# Nanobody substitutions against a DUF59 domain protein

The surface that this nanobody comes to cover is a patch of helix, loop and strand on a DUF59 domain-containing protein from unclassified Candidatus Peregrinibacteria. All structures and binding effects described here come from computation rather than measurement.

Target sequence, possibly one domain of the protein: MPAKKTKTSKAKKEFPRPKAQRTEPYWKELNKVIDPELNIGLVDLGLIYDIDVRKDGSAVVVMTLTTPSCPVGPQLISDVEDKMLLQKDIKKVCTEIVWDPFWSDEMVDPAIKAMIWGD

Starting nanobody (VHH): QVQLVESGGGLVRTGGSLRLSCAASGSLGNHKYFKWYRQAPGLQREWIATIKSPDGIRYASSVEGRFTGSRENEETVYLYLNNLEPEDTAVYYCEVLDRRTHEDYWGQGTQVTVSS

Co-folded model of the target and the binder:
Amino acid sequence: MPAKKTKTSKAKKEFPRPKAQRTEPYWKELNKVIDPELNIGLVDLGLIYDIDVRKDGSAVVVMTLTTPSCPVGPQLISDVEDKMLLQKDIKKVCTEIVWDPFWSDEMVDPAIKAMIWGD
Amino acid sequence: QVQLVESGGGLVRTGGSLRLSCAASGSLGNHKYFKWYRQAPGLQREWIATIKSPDGIRYASSVEGRFTGSRENEETVYLYLNNLEPEDTAVYYCEVLDRRTHEDYWGQGTQVTVSS
Repeated sequence: MPAKKTKTSKAKKEFPRPKAQRTEPYWKELNKVIDPELNIGLVDLGLIYDIDVRKDGSAVVVMTLTTPSCPVGPQLISDVEDKMLLQKDIKKVCTEIVWDPFWSDEMVDPAIKAMIWGD
Repeated sequence: QVQLVESGGGLVRTGGSLRLSCAASGSLGNHKYFKWYRQAPGLQREWIATIKSPDGIRYASSVEGRFTGSRENEETVYLYLNNLEPEDTAVYYCEVLDRRTHEDYWGQGTQVTVSS
């Protein structure tokens, strides 16, 4: 299943990054940030699209919000950055808010989606 | 100019406890993250804890359960070292990361020596 050699490529621009490719420990940590409207972790909710950590300890978290006018957006961004800066290897964090693709309920973790919609 | 001063190190027997402190000169505000490291002779520096707020503390697995961090105020954090072992012997130092400027500041370190 894993390739014979580790490869990082800028040509991979699939957002949200597929769950099978989320090998870093930061995904579990960012899922501890809870959306206060839905009471769901941001990774389970599908709001974290990518986490890119460089060797110098700089990190970019690519994320979105459920709407552009989300009133809790600034707090969520702050919480994401706080969670990252607590990590061993992180010295600097930036968030990139993106709208392509727009968030939809298709991005919610399937188990959580079943709970929310009564499946 | 920010200056960091660590203190509280010393000689202690196995099983003993110490409280280290890291104090920054001047208020750095609420955008600061305090990180604790240690370095034993001949080894690489080891991260051991990050302290932001009472609920924002993370520990290295090697010290979790034995070391406890706390933030006294905007300028000072503590690291309580409990149940010390000879392997905890090292120079302990703190780093302050300024979230807004992305600059970091380091103290000169405090020696902890654990005798058997």

Residues are numbered sequentially along each chain, without an antibody numbering scheme. Each mutant is compared with the baseline, meaning the best design so far. The first baseline is the starting nanobody, which has no reliably predicted position on the target.

## p.His102Gly

Is p.His102Gly worth synthesizing for tighter binding? No, it is predicted to bind worse. Glycine removes a ring from the binder's CDR3 and allows more backbone freedom. Neither version docks convincingly, so contacts cannot explain the decline.

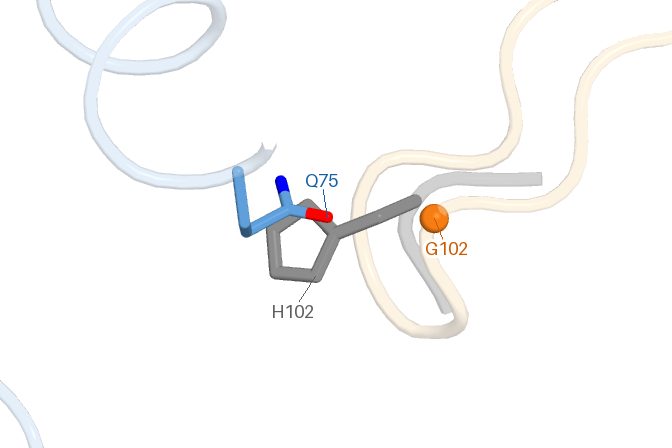
p.His102Gly near target Gln75, with the old binder overlaid on the new pose, the old side chain gray, the new one orange and target residues blue. Only one of the repeated predictions is pictured each time, with dashes for its possible hydrogen bonds; only those that persist from model to model count as bonds in the text.

## p.Arg58Lys

What is the expected affinity change for p.Arg58Lys? A decrease. This CDR2 substitution keeps the positive charge but offers fewer hydrogen-bond donors. The binding geometry is uncertain before and after, leaving the cause open.

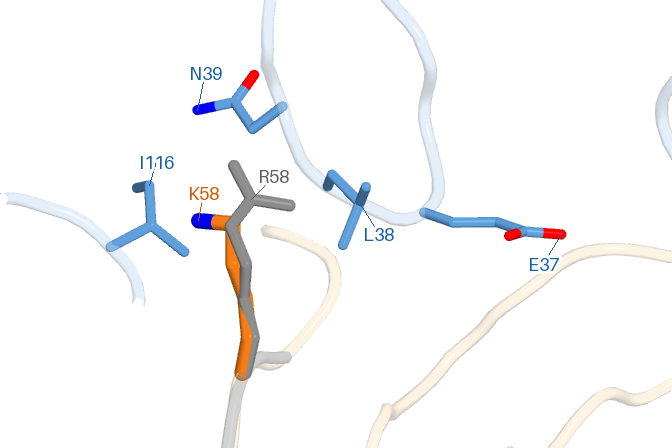
p.Arg58Lys near target Glu37, Leu38, Asn39 and Ile116, with the old binder overlaid on the new pose.

## p.Leu97Tyr

What's the binding verdict on p.Leu97Tyr? Unfavorable: weaker predicted binding. A larger aromatic side chain replaces an aliphatic one in CDR3, and the nanobody still has no dependable placement to interpret.

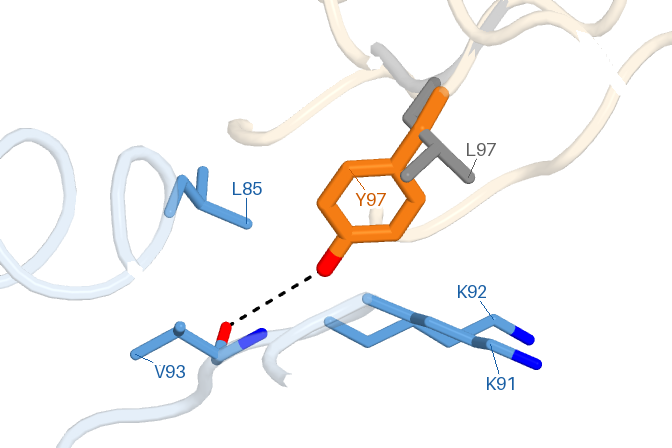
p.Leu97Tyr near target Leu85, Lys91, Lys92 and Val93, with the old binder overlaid on the new pose.

## p.Arg58Phe

Does p.Arg58Phe carry a binding penalty? Yes, one is predicted. Trading this CDR2 charge for a hydrophobic ring leaves the complex as ill-defined as before, with no trustworthy contacts to compare.

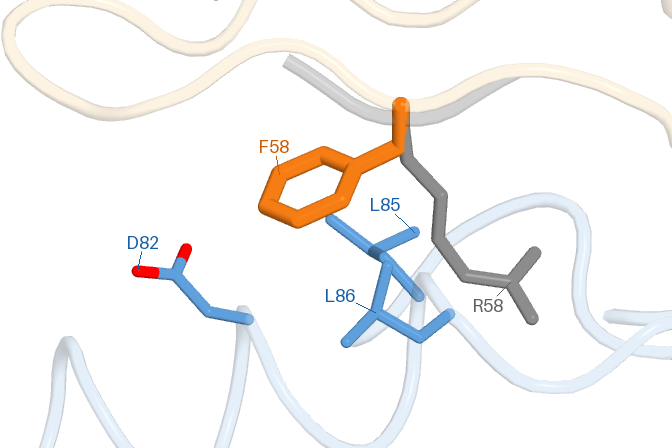
p.Arg58Phe near target Asp82, Leu85 and Leu86, with the old binder overlaid on the new pose.

## p.Arg99Glu

Would p.Arg99Glu be worth making for a tighter binder? No, its computed binding is worse. The substitution reverses a charge in CDR3, but without a credible pose for either design, no particular repulsion can be blamed.

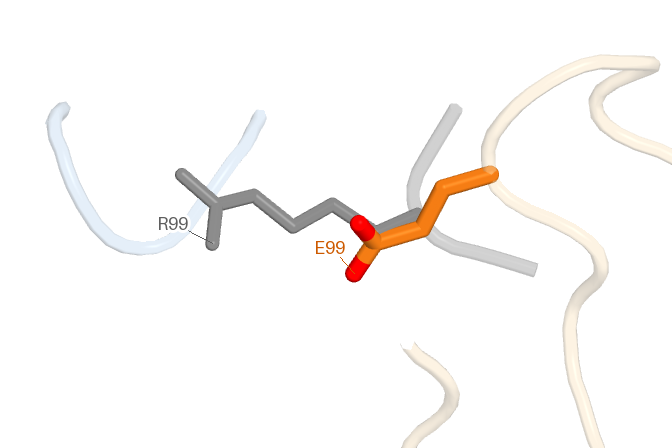
p.Arg99Glu, with the old binder overlaid on the new pose and no target residue close enough to draw.

## p.Tyr33Trp

How is affinity expected to change with p.Tyr33Trp? It decreases. Tryptophan enlarges this CDR1 aromatic and removes its hydroxyl. Docking remains unresolved, and the starting nanobody is still the baseline.

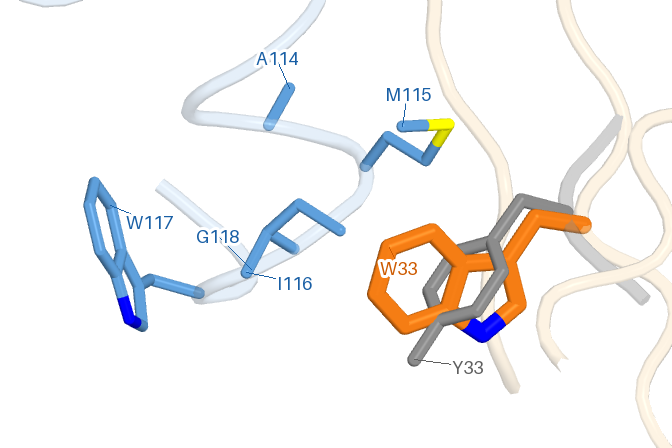
p.Tyr33Trp near target Ala114, Met115, Ile116, Trp117 and Gly118, with the old binder overlaid on the new pose.

## p.Lys52Leu

What's the verdict on p.Lys52Leu? Highly favorable: far stronger predicted binding. Where lysine gave no reliable pose, leucine at this CDR2 position nestles against Asp82, Leu85 and Leu86 on a target helix. The two target leucines offer a nonpolar surface, which probably suits a hydrophobic partner better than a charge that is costly to strip of water. This mutant becomes the baseline.

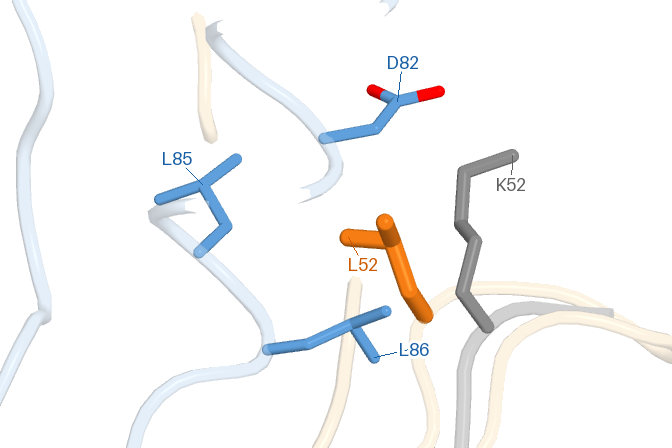
p.Lys52Leu beside target Asp82, Leu85 and Leu86.

## p.Gly56His

Is there a binding penalty from p.Gly56His? None is predicted, and no bonus either. Gly56 in CDR2 only grazes target Leu86, whereas histidine rests against it. The added contact apparently brings little net benefit, so the baseline keeps glycine.

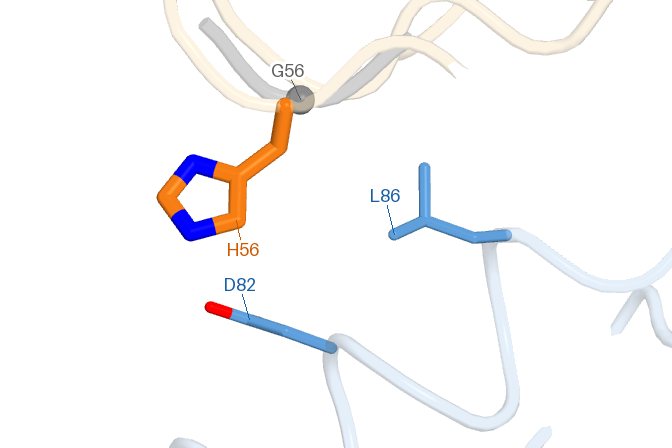
p.Gly56His beside target Asp82 and Leu86.

## p.Tyr33Asp

Is p.Tyr33Asp worth synthesizing for tighter binding? No, it is predicted to bind far worse. In the baseline, CDR1 Tyr33 lies against target Leu85 and hydrogen-bonds to the backbone of target Lys91. With aspartate, the pose becomes unreliable. A short, charged side chain probably can neither cover the leucine nor reach the same backbone.

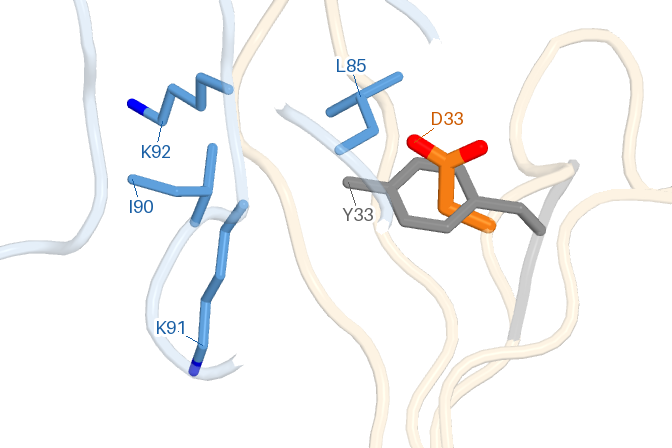
p.Tyr33Asp overlaid on the earlier design's pose, near target Leu85, Ile90, Lys91 and Lys92.

## p.Arg99Tyr

What affinity change is expected for p.Arg99Tyr? A large decrease. Arg99 in CDR3 forms a salt bridge with target Asp82 and leans on target Leu85, while the tyrosine mutant has no convincing placement. Tyrosine can supply nonpolar contact but no positive charge, and neither could the earlier glutamate, which suggests that the charge pairing matters.

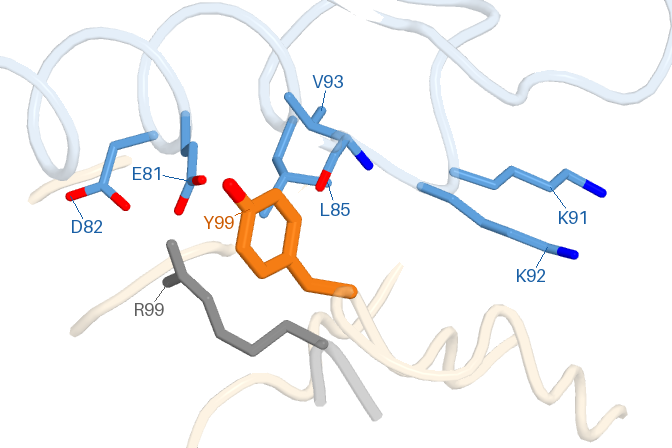
p.Arg99Tyr overlaid on the earlier design's pose, near target Glu81, Asp82, Leu85, Lys91, Lys92 and Val93.

## p.Glu95Tyr

What's the binding verdict on p.Glu95Tyr? Very unfavorable: much weaker predicted binding. The binder's Glu95, in CDR3, sits against target Lys91 and makes a salt bridge with it. Tyrosine leaves the complex without a settled geometry. The lost negative charge is a plausible cause, though the ring's bulk could also contribute.

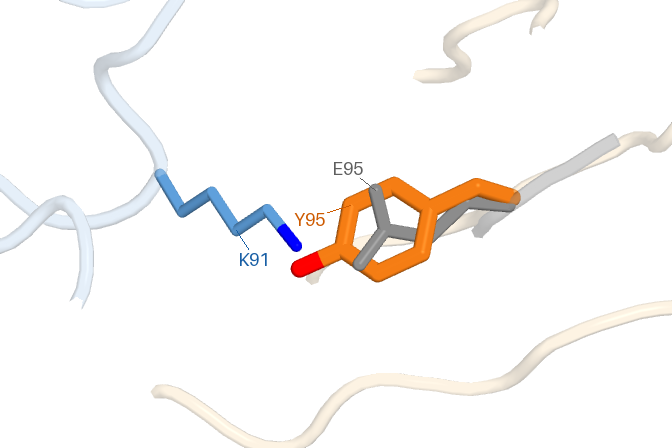
p.Glu95Tyr overlaid on the earlier design's pose, near target Lys91.

## p.Thr50Pro

Any binding penalty from p.Thr50Pro? Yes, a heavy one is predicted. Thr50 in CDR2 contacts target Leu86, and with proline the docking is no longer dependable. Proline lacks both the hydroxyl and the backbone NH, and it restricts the chain, so it may distort this part of the binding face.

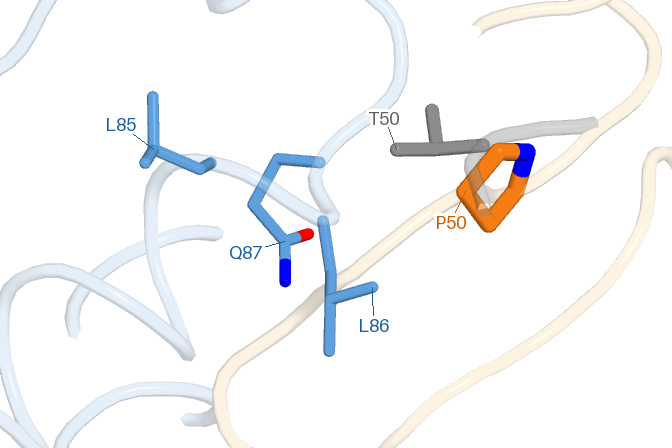
p.Thr50Pro overlaid on the earlier design's pose, near target Leu85, Leu86 and Gln87.

## p.Arg58Glu

Does p.Arg58Glu merit synthesis if the goal is tighter binding? Yes, probably: predicted binding improves. Arg58 in CDR2 forms a salt bridge with target Glu29 and touches target Leu86 and Gln87. Glutamate retains only the Leu86 contact and brings a like charge close to Glu29.

These changes would ordinarily look harmful, so the contacts do not explain the gain. The mutant becomes the baseline, which now carries p.Lys52Leu + p.Arg58Glu.

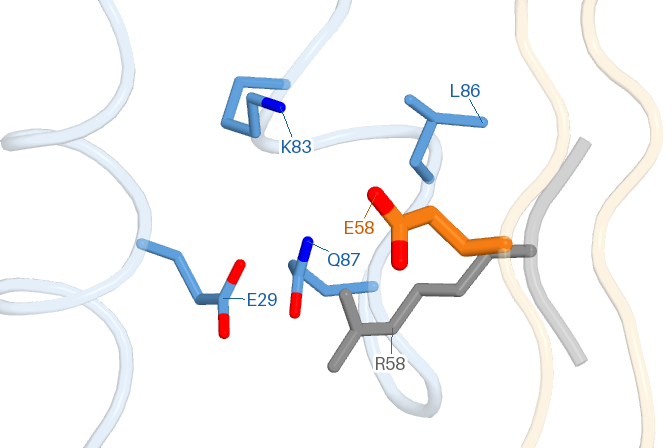
p.Arg58Glu beside target Glu29, Lys83, Leu86 and Gln87.

## p.His102Gly on the current baseline

What is the expected affinity change for p.His102Gly in this background? An increase. His102 in CDR3 presses against target Lys92, whereas glycine only brushes Lys91 and Lys92. Meanwhile, binder Tyr33 gains a hydrogen bond to the backbone of target Ile90. Removing the ring may let the docked nanobody settle into a better fit.

The same substitution fared worse in the starting design, which had no defined interface to refine, so its effect depends on context. It now joins the baseline.

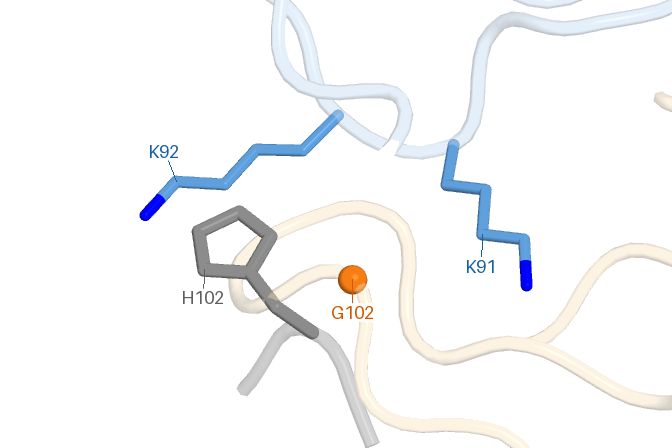
p.His102Gly beside target Lys91 and Lys92.

## p.Asp104Ser

What's the verdict on p.Asp104Ser? Indifferent: no real change in predicted binding. Asp104 in CDR3 makes a salt bridge with target Lys91, which serine scarcely reaches. That bridge seems dispensable, perhaps because binder Glu95 also pairs with the lysine. The baseline keeps aspartate.

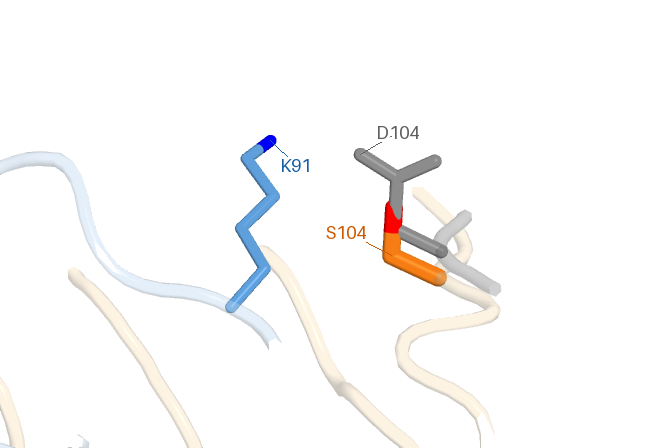
p.Asp104Ser beside target Lys91.

## p.Thr101Tyr

Does p.Thr101Tyr come with a binding penalty? Yes, according to the prediction. Both side chains at this CDR3 position make only glancing contact with target Lys92, and the hydrogen bond from binder Tyr33 to the target's Ile90 backbone disappears. The ring may shift the fit without adding useful contact, so the baseline stands.

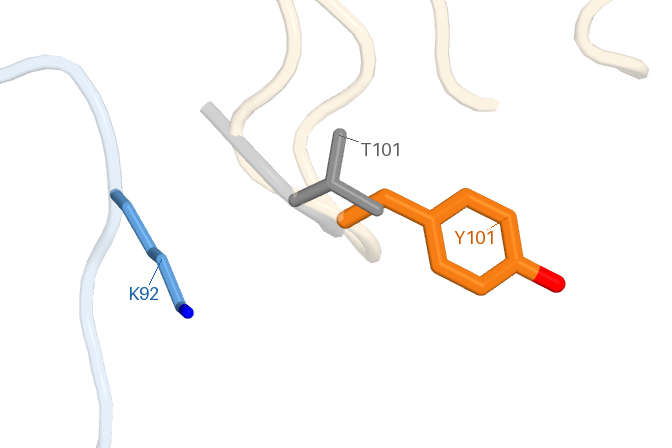
p.Thr101Tyr beside target Lys92.

## p.Leu52Asn

Is p.Leu52Asn worth making for tighter binding? No, its modelled binding is far worse. CDR2 Leu52 fits against target Asp82, Leu85 and Leu86, but asparagine gives no reliable pose. It is close to leucine in size yet polar. Together with the original lysine, this points to hydrophobic character as what the position needs.

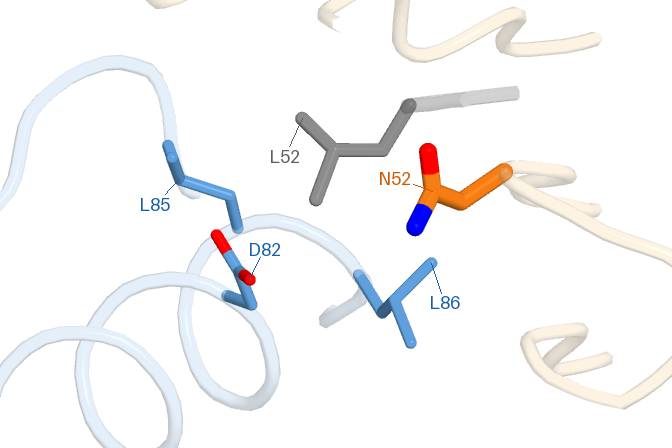
p.Leu52Asn overlaid on the earlier design's pose, near target Asp82, Leu85 and Leu86.

## p.Asp104Tyr

What affinity change is expected for p.Asp104Tyr? A decrease. Tyrosine lies along target Lys91 in place of the CDR3 salt bridge, and binder Tyr33 loses its hydrogen bond to the target's Ile90 backbone. Serine gave up the same charge without a predicted cost, so bulk is the likelier problem. Aspartate stays.

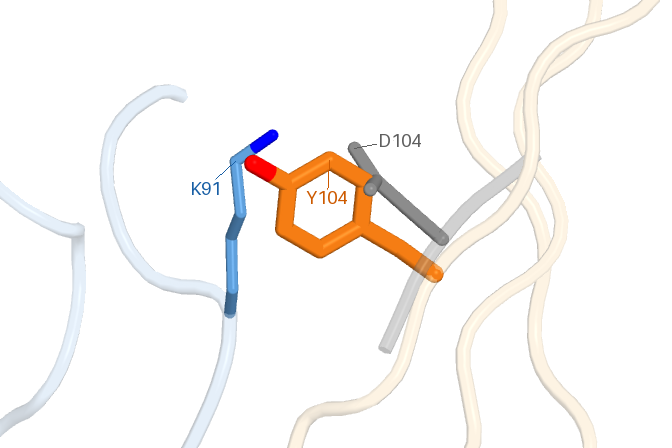
p.Asp104Tyr beside target Lys91.

## The resulting nanobody

Which design comes out best? It is p.Lys52Leu + p.Arg58Glu + p.His102Gly, which has a confidently modelled interface and far better predicted binding than the start.

Final sequence: QVQLVESGGGLVRTGGSLRLSCAASGSLGNHKYFKWYRQAPGLQREWIATILSPDGIEYASSVEGRFTGSRENEETVYLYLNNLEPEDTAVYYCEVLDRRTGEDYWGQGTQVTVSS

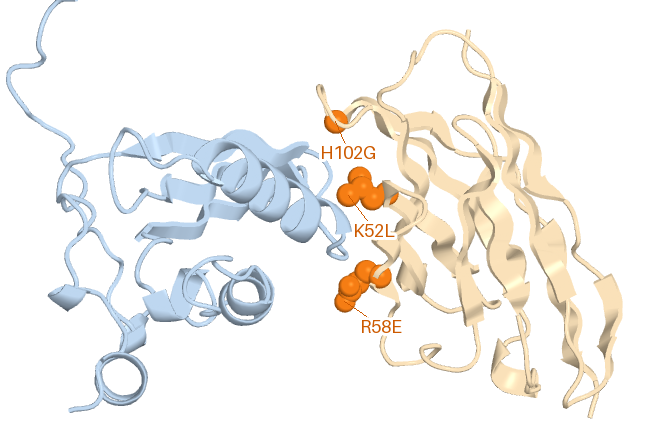
The whole final complex, with the target pale blue, the binder pale orange and side chains that differ from the start as orange spheres.

## What this target wants from a binder

The predictions favor nonpolar cover for the target's helical Leu85 and Leu86, with complementary charges on either side. On the binder, that means a hydrophobic side chain such as leucine at 52, arginine at 99 facing target Asp82, and glutamate at 95 facing target Lys91. They also favor threonine at 50, which contacts target Leu86 and hydrogen-bonds to its backbone, and tyrosine at 33, which covers target Leu85 and bonds to the backbone of Ile90 and Lys91.

Three more binder residues support the final model. Lys35 hydrogen-bonds to the target backbone at Leu85, Gln87 and Ile90, framework Trp47 meets target Lys88, and Leu97 rests on target Lys91. None was varied once the pose was established, so their needs are less certain.

With Leu52 in place, the predictions favor glutamate over arginine at binder position 58, for reasons the contacts leave unclear. In that background they also prefer glycine at 102 and accept either aspartate or serine at 104. They argue against polar or charged residues at 52, aspartate at 33, proline at 50, and tyrosine at 95, 99, 101 or 104.